Client: The surface in question is a patch on an efflux RND transporter permease subunit from Klebsiella, where helices, a strand and loops come together. It is largely greasy, with a few charged residues. The binder covering it is a nanobody, and I number both chains sequentially from the first residue shown.

Target, efflux RND transporter permease subunit (possibly one domain of it): PNIAQTQVKLIPKAPGMTPEEVESRVITPIEQEMLGIPNQAILRSAAKYAIADITIDFTDGTDIYWARQQVAERLSGVMGDLP
Starting nanobody: EVQLVESGGGLVQAGDSLRLSCTASGRTGGIASVAWFRQAPGKEREFVSVILLLDGRTDYADSVRGRFSISADSAKNTVYLQMNSLKPEDTAVYYCAVDLFDDKEHPRILGFYQHWGQGTQVTVSS

This is the structural model for those sequences.
């Protein structure tokens, strides 16, 4: 159950990529970049054909606006490396 | 990064139609939703419409529901806002905005959008 948890979801598109390519070329680089974010509780991901589904759960009480800004900032650091 | 360019604004008369375009460039593959907001002189920027790109769901402010229609052309990286039956109260600068995240409990809050266009003026005279 999702009771008052702060959660940020990413759904990067990866046209033409198999799930294996999505995992190695999209998910892994993003997960590596997210490791340093404070208040992160769980990082979950699923590789699908042509799309990644990445969810970052933050500790209770984490401000959603702040959490989204943290993720966006880290994404800018990895965006040049993504297909 | 993502860059957004709005176009299609102009001066029209009440009852006319306009179609606004928002074209995204740069790293567009991470865009989860695109919204339109508008700001009339002396007022705060307000939500107009949003389209969620993964499944095509849309939402509209009550003041425009039934008159405005949002759509997307993924081949052109462009989102459109078709504005029919325009009223003087629709006069505003219209901004498109991009949200990279698919946690849409609050899609109408402008602080949830990370990238914004520079705006296009729509003026509706009576």
């Amino acid at each position: 159950p999702n009771i008052a948890q702060t959660q940020v979801k990413l759904i990067p598109k990866a046209p033409g990529m198999t799930p294996e390519e999505v995992e190695s070329r999209v998910i892994t680089p993003i997960e590596q970049e997210m490791l340093g974010i404070p208040n992160q509780a769980i990082l979950r991901s699923a590789a699908k054909y042509a799309i990644a589904d990445i969810t970052i759960d933050f500790t209770d009480g984490t401000d959603i606006y702040w959490a989204r800004q943290q993720v966006a900032e880290r994404l800018s650091g990895v965006m040049g490396d993504l297909p | 990064e993502v860059q957004l360019v709005e176009s299609g604004g102009g001066l029209v008369q009440a009852g006319d139609s306009l179609r606004l375009s928002c074209t995204a460039s740069g790293r567009t593959g991470g865009i989860a939703s695109v919204a339109w907001f508008r700001q009339a002189p002396g007022k705060e920027r307000e939500f107009v419409s949003v389209i969620l790109l993964l499944d095509g769901r849309t939402d509209y402010a009550d003041s425009v529901r039934g008159r405005f229609s949002i759509s997307a052309d993924s081949a052109k990286n462009t989102v459109y806002l078709q504005m029919n039956s325009l009223k003087p109260e629709d006069t505003a600068v219209y901004y498109c905005a991009v949200d990279l995240f698919d946690d849409k409990e609050h899609p109408r809050i402008l602080g949830f959008y990370q990238h914004w266009g520079q705006g296009t003026q729509v003026t509706v005279s009576s």

What holds the two together at the outset?

Consultant: Structures and outcomes alike are computed here, not measured, so whether any of these designs really binds is unknown. In the starting model, the third binding loop, CDR3, does most of the work. Binder F101 lies against target V8, L10, R68, V71 and A72, while binder D99 and D103 both form salt bridges with target R68. Binder D102 pairs backbone to backbone with target K9, and F112 packs on I64 and R68. CDR1 adds R27 at target M79 and backbone bonds from G29 and I31 to K13. In CDR2, L54 rests on target I11.

Client: Take G30D + F101L first. G30, in CDR1, only grazes target P12, while F101 fills the greasy area around V8, L10 and V71. What is the expected effect on binding?

Consultant: The pair is expected to diminish binding, so the starting design remains the current lead. The model gives no reliable placement for this variant, hence no new contacts to compare. Leucine is smaller than phenylalanine and lacks its ring, and aspartate brings charge to a mostly nonpolar area; either could contribute, and the pair cannot separate them.

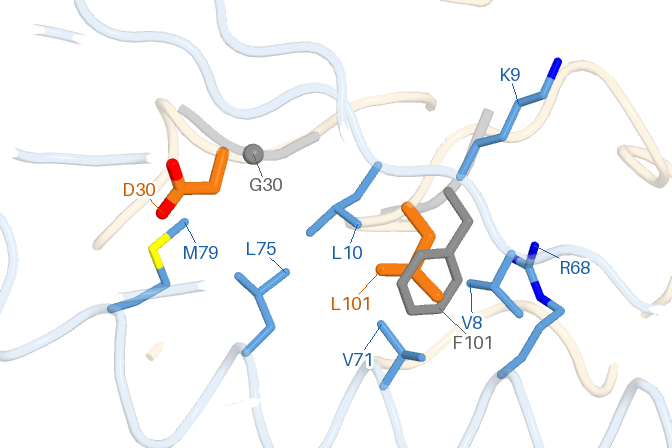
G30D + F101L on the binder, drawn with target residues V8, K9, L10, R68, V71, L75 and M79; the old side chains are gray, the new ones orange and the target's blue. These views use one predicted model apiece and draw its polar contacts as dashes; some don't hold up in repeat predictions, and the text doesn't count them.

Client: Next is D102T in CDR3. D102 pairs with the backbone of target K9 and leans on I11. Does the mutation undermine what the current lead already does well?

Consultant: No, it is predicted to keep pace, with about the same standing, and the current lead is retained. T102 keeps the backbone pairing with K9 but loses the packing on I11. The preserved backbone bond probably matters more here than the acidic side chain.

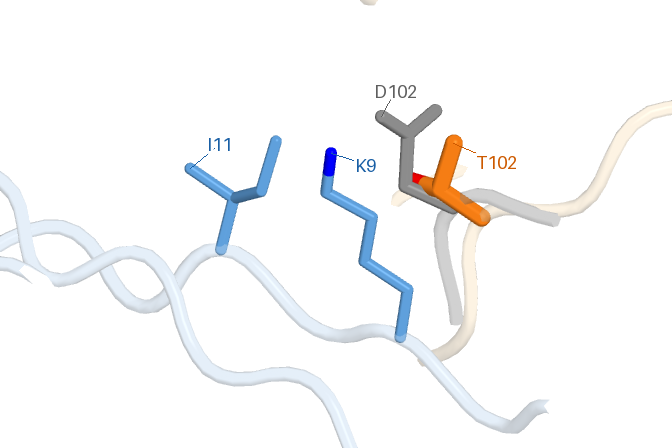
D102T on the binder, beside target residues K9 and I11.

Client: Now D99M, also in CDR3. D99 forms a salt bridge with target R68. Which label fits: beneficial, detrimental or neutral?

Consultant: Detrimental, by a large predicted margin; the current lead is unchanged. No dependable pose emerges for the variant. Methionine has no charge with which to answer R68, so losing the salt bridge is the likely reason.

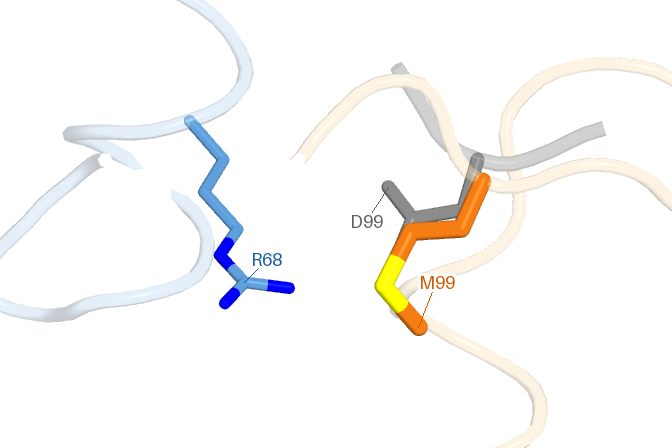
D99M on the binder, facing target residue R68.

Client: Consider L100F + D103N. L100 lightly touches target K9, L10 and L75, and D103 makes the other salt bridge with R68. Is the variant better, worse or the same as the current lead for binding the target?

Consultant: Far worse, according to the prediction, so neither mutation is carried forward. The model cannot place this variant convincingly. Asparagine is polar but uncharged, so it cannot replace the salt bridge; how much the larger ring at position 100 adds to the loss is unresolved.

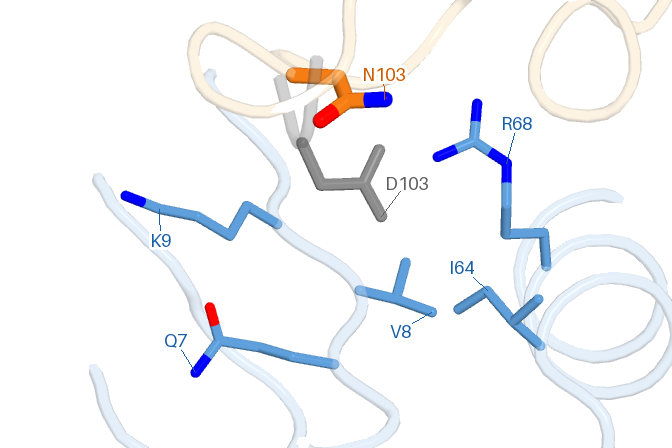
Close-up of D103N from the L100F + D103N variant, with target residues Q7, V8, K9, I64 and R68.

Client: What is the expected effect of F101D + Q114Y? F101 is the CDR3 ring packed against V8, L10, R68, V71 and A72, and Q114 merely brushes R68 and A72.

Consultant: It is expected to diminish binding severely, and the current lead stands. Again the predicted complex is too uncertain to read contacts from. Putting a charged aspartate where a ring met greasy residues is a plausible cause, though Q114Y may share the blame.

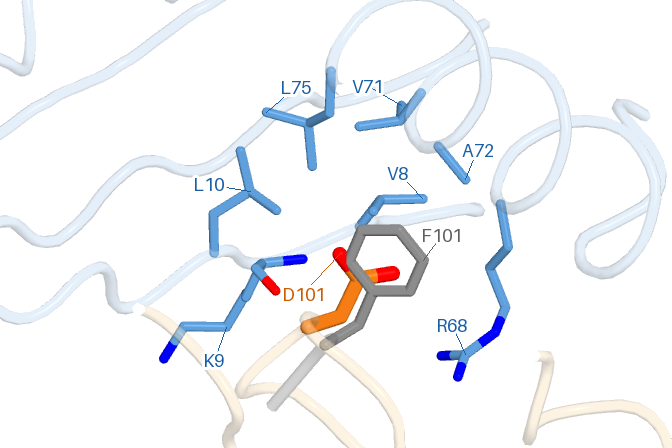
F101D on the binder, with the variant laid onto the earlier design's pose, near target residues V8, K9, L10, R68, V71, A72 and L75.

Client: And R27D + D99K? R27, in CDR1, packs on target M79 and its side chain bonds to that residue's backbone; D99 bridges to R68. Does this undermine what the current lead does well?

Consultant: Yes, it is predicted to undermine it badly, and the current lead is kept. There is no trustworthy pose. K99 would set a positive charge near the positive R68, which likely hurts, but the charge reversal at position 27 is not tested separately.

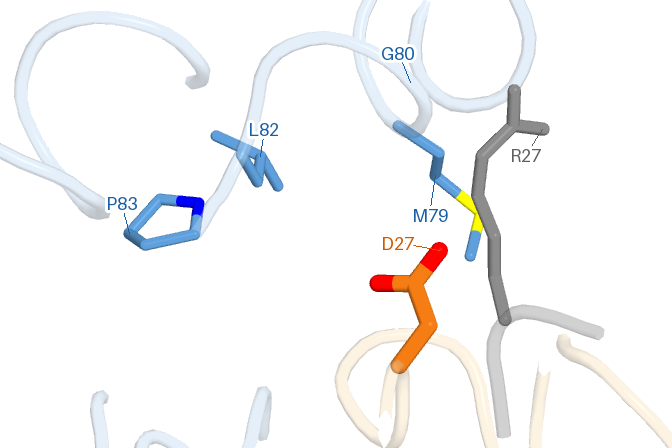
R27D on the binder, close to target residues M79, G80, L82 and P83.

Client: G111W puts a large aromatic in CDR3, where G111 just grazes target Y65. Beneficial, detrimental or neutral?

Consultant: Detrimental, the prediction says, so G111 stays in the current lead. The model does not settle on a position for W111. The bulk of tryptophan in place of glycine may be hard to accommodate, but without a clear pose that remains a guess.

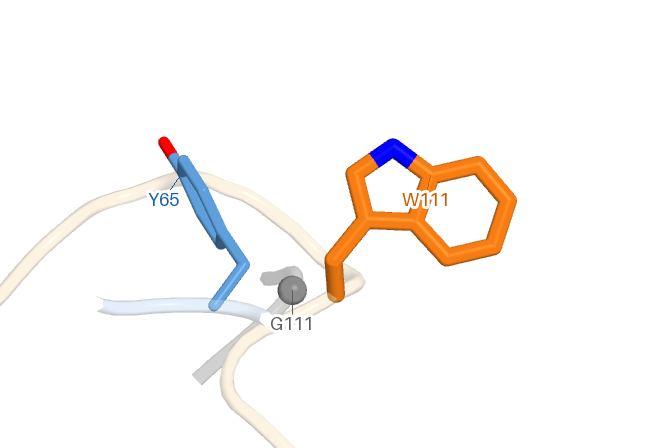
G111W on the binder, next to target residue Y65.

Client: D103L changes only the CDR3 aspartate that bridges to target R68. Better, worse or the same as the current lead?

Consultant: Far worse, as predicted, and the current lead does not change. The placement is again unreliable. Leucine cannot pair with a positive charge, so the missing salt bridge is the probable reason, this time with no second mutation to confuse matters.

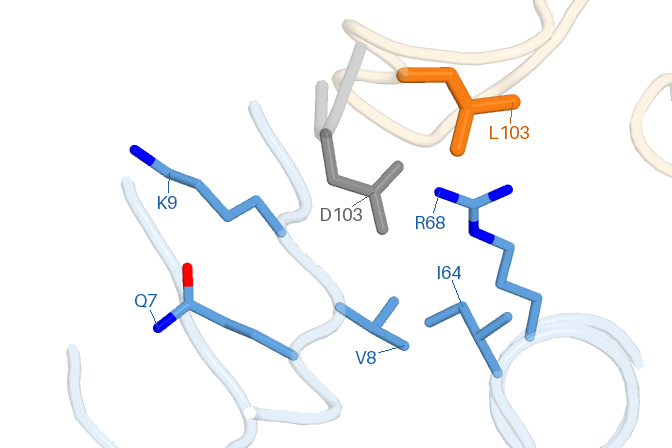
D103L on the binder, with target residues Q7, V8, K9, I64 and R68.

Client: What is the expected effect of L100R on binding? L100 sits in CDR3 and makes light contact with target K9, L10 and L75.

Consultant: It is expected to diminish binding greatly; L100 is retained. No firm pose is available. Arginine brings a positive charge towards greasy L10 and L75 and the like-charged K9, a likely poor match.

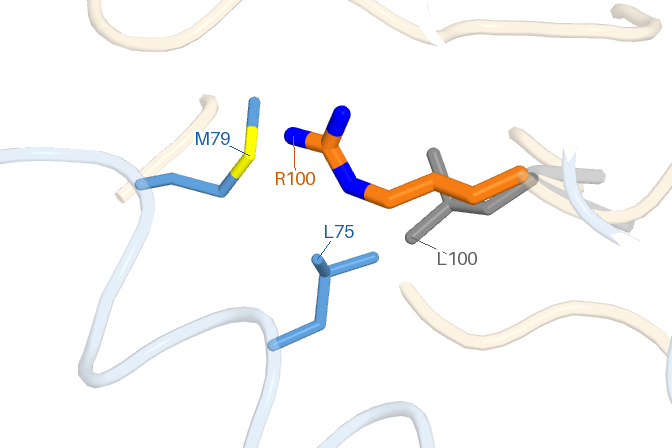
L100R on the binder, near target residues L75 and M79.

Client: Back to CDR1 with G30F alone. G30 has only a slight contact with target P12. Does the mutation undermine the current lead's strengths?

Consultant: No, it is predicted to build on them, by a large margin, and G30F becomes the current lead. F30 packs on target P12, I30, L75, M79 and L82, and binder I109 now also rests on Y65. A greasy ring among greasy residues probably explains the gain.

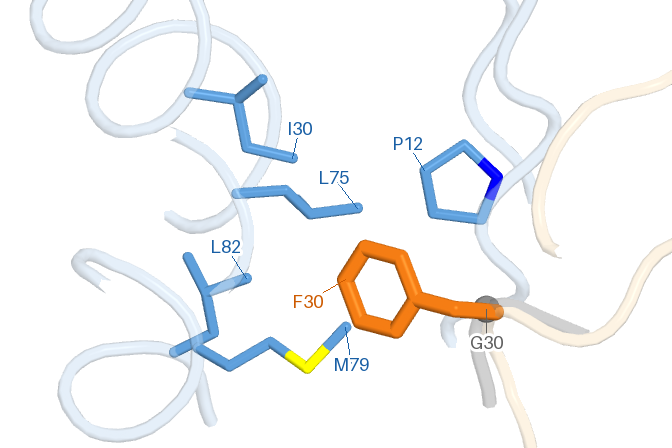
G30F on the binder, among target residues P12, I30, L75, M79 and L82.

Client: With F30 in place, try F112I in CDR3. F112 packs on target I64, Y65 and R68, and its backbone bonds to R68. Beneficial, detrimental or neutral?

Consultant: Detrimental by prediction, so the current lead keeps F112. I112 retains the backbone bond and the packing on Y65 and R68, but loses I64; binder I109 also lets go of Y65. The smaller, ringless side chain probably covers less of the surface.

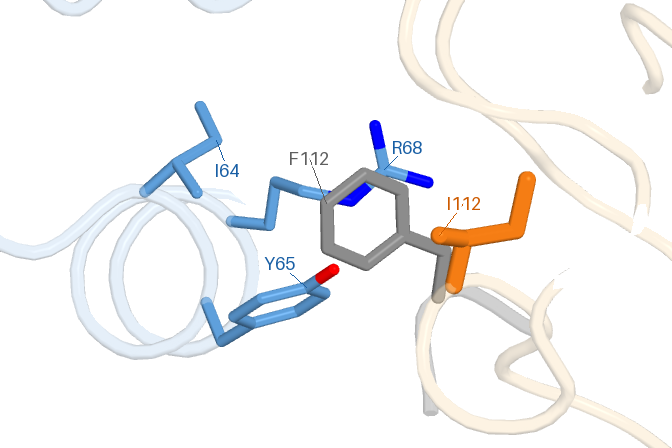
F112I on the binder, beside target residues I64, Y65 and R68.

Client: L54S + H106R joins CDR2 and CDR3. L54 lightly touches target I11 and I51; H106 has no steady contact. Is this variant better, worse or the same?

Consultant: Better, the model predicts, and both mutations enter the current lead. S54 still grazes I11, and R106 reaches I3, Q5, Q7 and I64 lightly, while I109 loses Y65. Such faint contacts do not really explain the gain, nor show which mutation earns it.

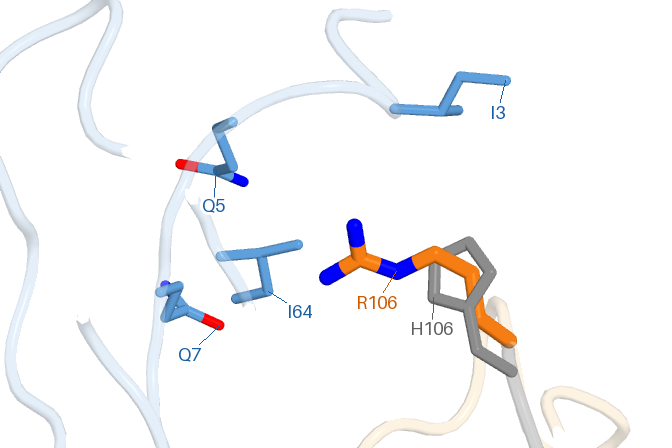
H106R on the binder, with target residues I3, Q5, Q7 and I64.

Client: On that background, what is the expected effect of D102Y? D102 still pairs with the backbone of target K9 and packs on K9 and I11.

Consultant: It is expected to enhance binding, and Y102 joins the current lead. The backbone pairing and both packing partners remain, and S54 now packs on I11. The salt bridge from binder D103 to R68 disappears, yet the prediction still improves. Tyrosine's larger aromatic side chain may simply cover K9 and I11 better.

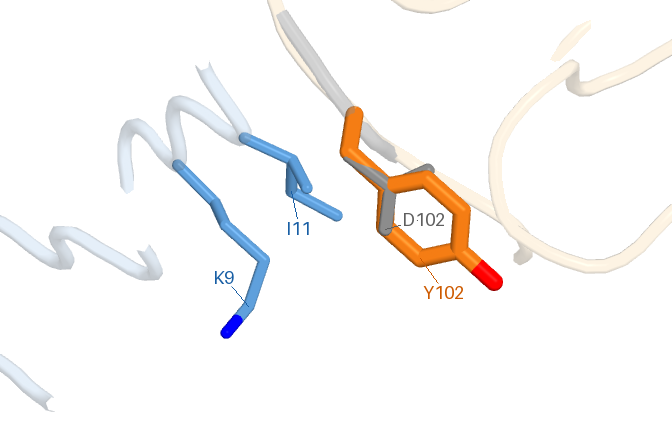
D102Y on the binder, against target residues K9 and I11.

Client: S54I + R106V revisits two positions. S54 packs on target I11, and R106 brushes Q5, Q7 and I64. Does this undermine the current lead?

Consultant: Yes, it is predicted to undermine it heavily, so S54 and R106 stay. I54 still packs on I11, but V106 has no steady contact. Elsewhere, binder E1 bonds to S76, R27 packs on L82 and D103 regains its salt bridge with R68. Those gains make the large drop hard to explain from contacts.

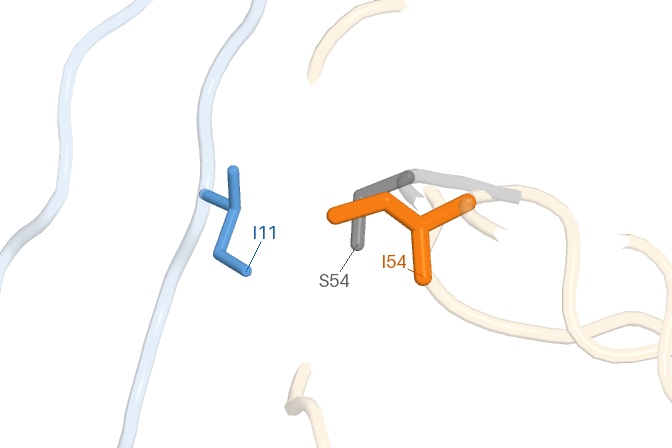
S54I on the binder, beside target residue I11.

Client: L100I is a subtle swap in CDR3, where L100 now only brushes target K9. Beneficial, detrimental or neutral?

Consultant: Neutral, in the prediction, and the current lead keeps L100. I100 lightly touches K9, L10, A72 and L75. Leucine and isoleucine are similar in size and greasiness, which likely accounts for the tie.

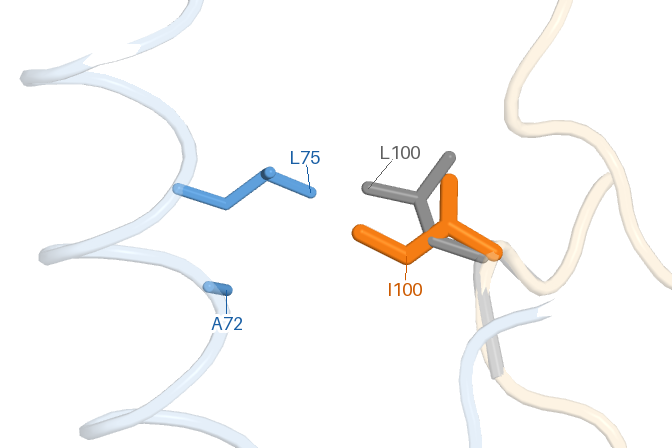
L100I on the binder, near target residues A72 and L75.

Client: Then F101Y + Y102N. F101 packs on target V8, L10, R68, V71 and A72; Y102 pairs with K9's backbone and packs on K9 and I11. Better, worse or the same as the current lead?

Consultant: Far worse, by the prediction, and the current lead holds. The variant has no pose worth interpreting. F101Y adds a polar hydroxyl in a greasy area and Y102N gives up an aromatic ring; either may contribute, and their shares are unknown.

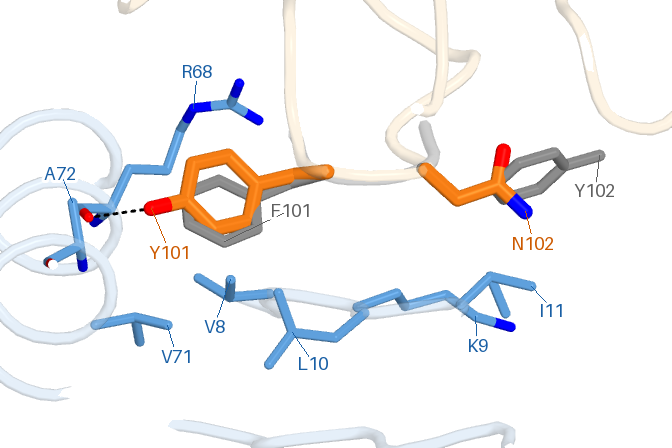
F101Y + Y102N on the binder, with target residues V8, K9, L10, I11, R68, V71 and A72.

Client: Which design stands as the overall best?

Consultant: The one carrying G30F, L54S, H106R and D102Y, predicted to be far better than the start.

Overall best nanobody: EVQLVESGGGLVQAGDSLRLSCTASGRTGFIASVAWFRQAPGKEREFVSVILLSDGRTDYADSVRGRFSISADSAKNTVYLQMNSLKPEDTAVYYCAVDLFYDKERPRILGFYQHWGQGTQVTVSS

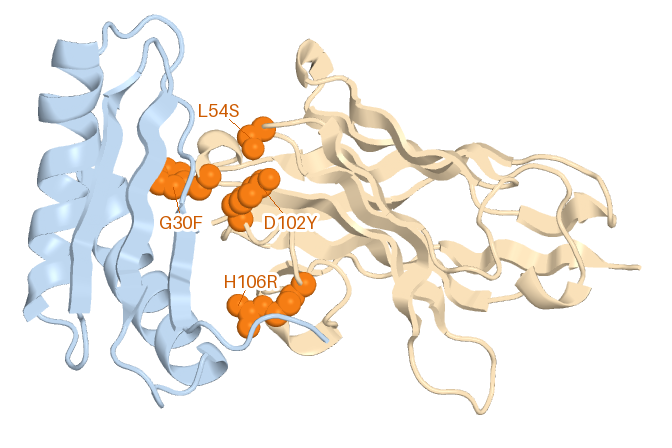
The whole final complex, with the target pale blue, the binder pale orange and the side chains that differ from the start shown as orange spheres.

Client: What, then, does this target want from a binder?

Consultant: The predictions favor a greasy aromatic at position 30, set among target P12, I30, L75, M79 and L82; this is the clearest single gain. They favor phenylalanine at 112, against I64, Y65 and R68. Phenylalanine at 101 looks valuable too, since every variant that replaces it falls, but always alongside another mutation.

Near target R68, they favor acidic side chains. D99 keeps its salt bridge in the final model, and D99M alone is costly. D103 is subtler: D103L is costly in the starting design, yet the final model lacks that salt bridge, so the reason to keep D103 is less certain there.

At 102, the backbone pairing with target K9 tolerates threonine, and tyrosine does better. At 100, a medium-sized greasy residue suits; arginine does not. Serine at 54 and arginine at 106 are favored as a pair, for reasons the contacts leave open.

What to avoid, on these predictions, is charge facing the greasy patch, loss of the negative charge at 99, and tryptophan at 111.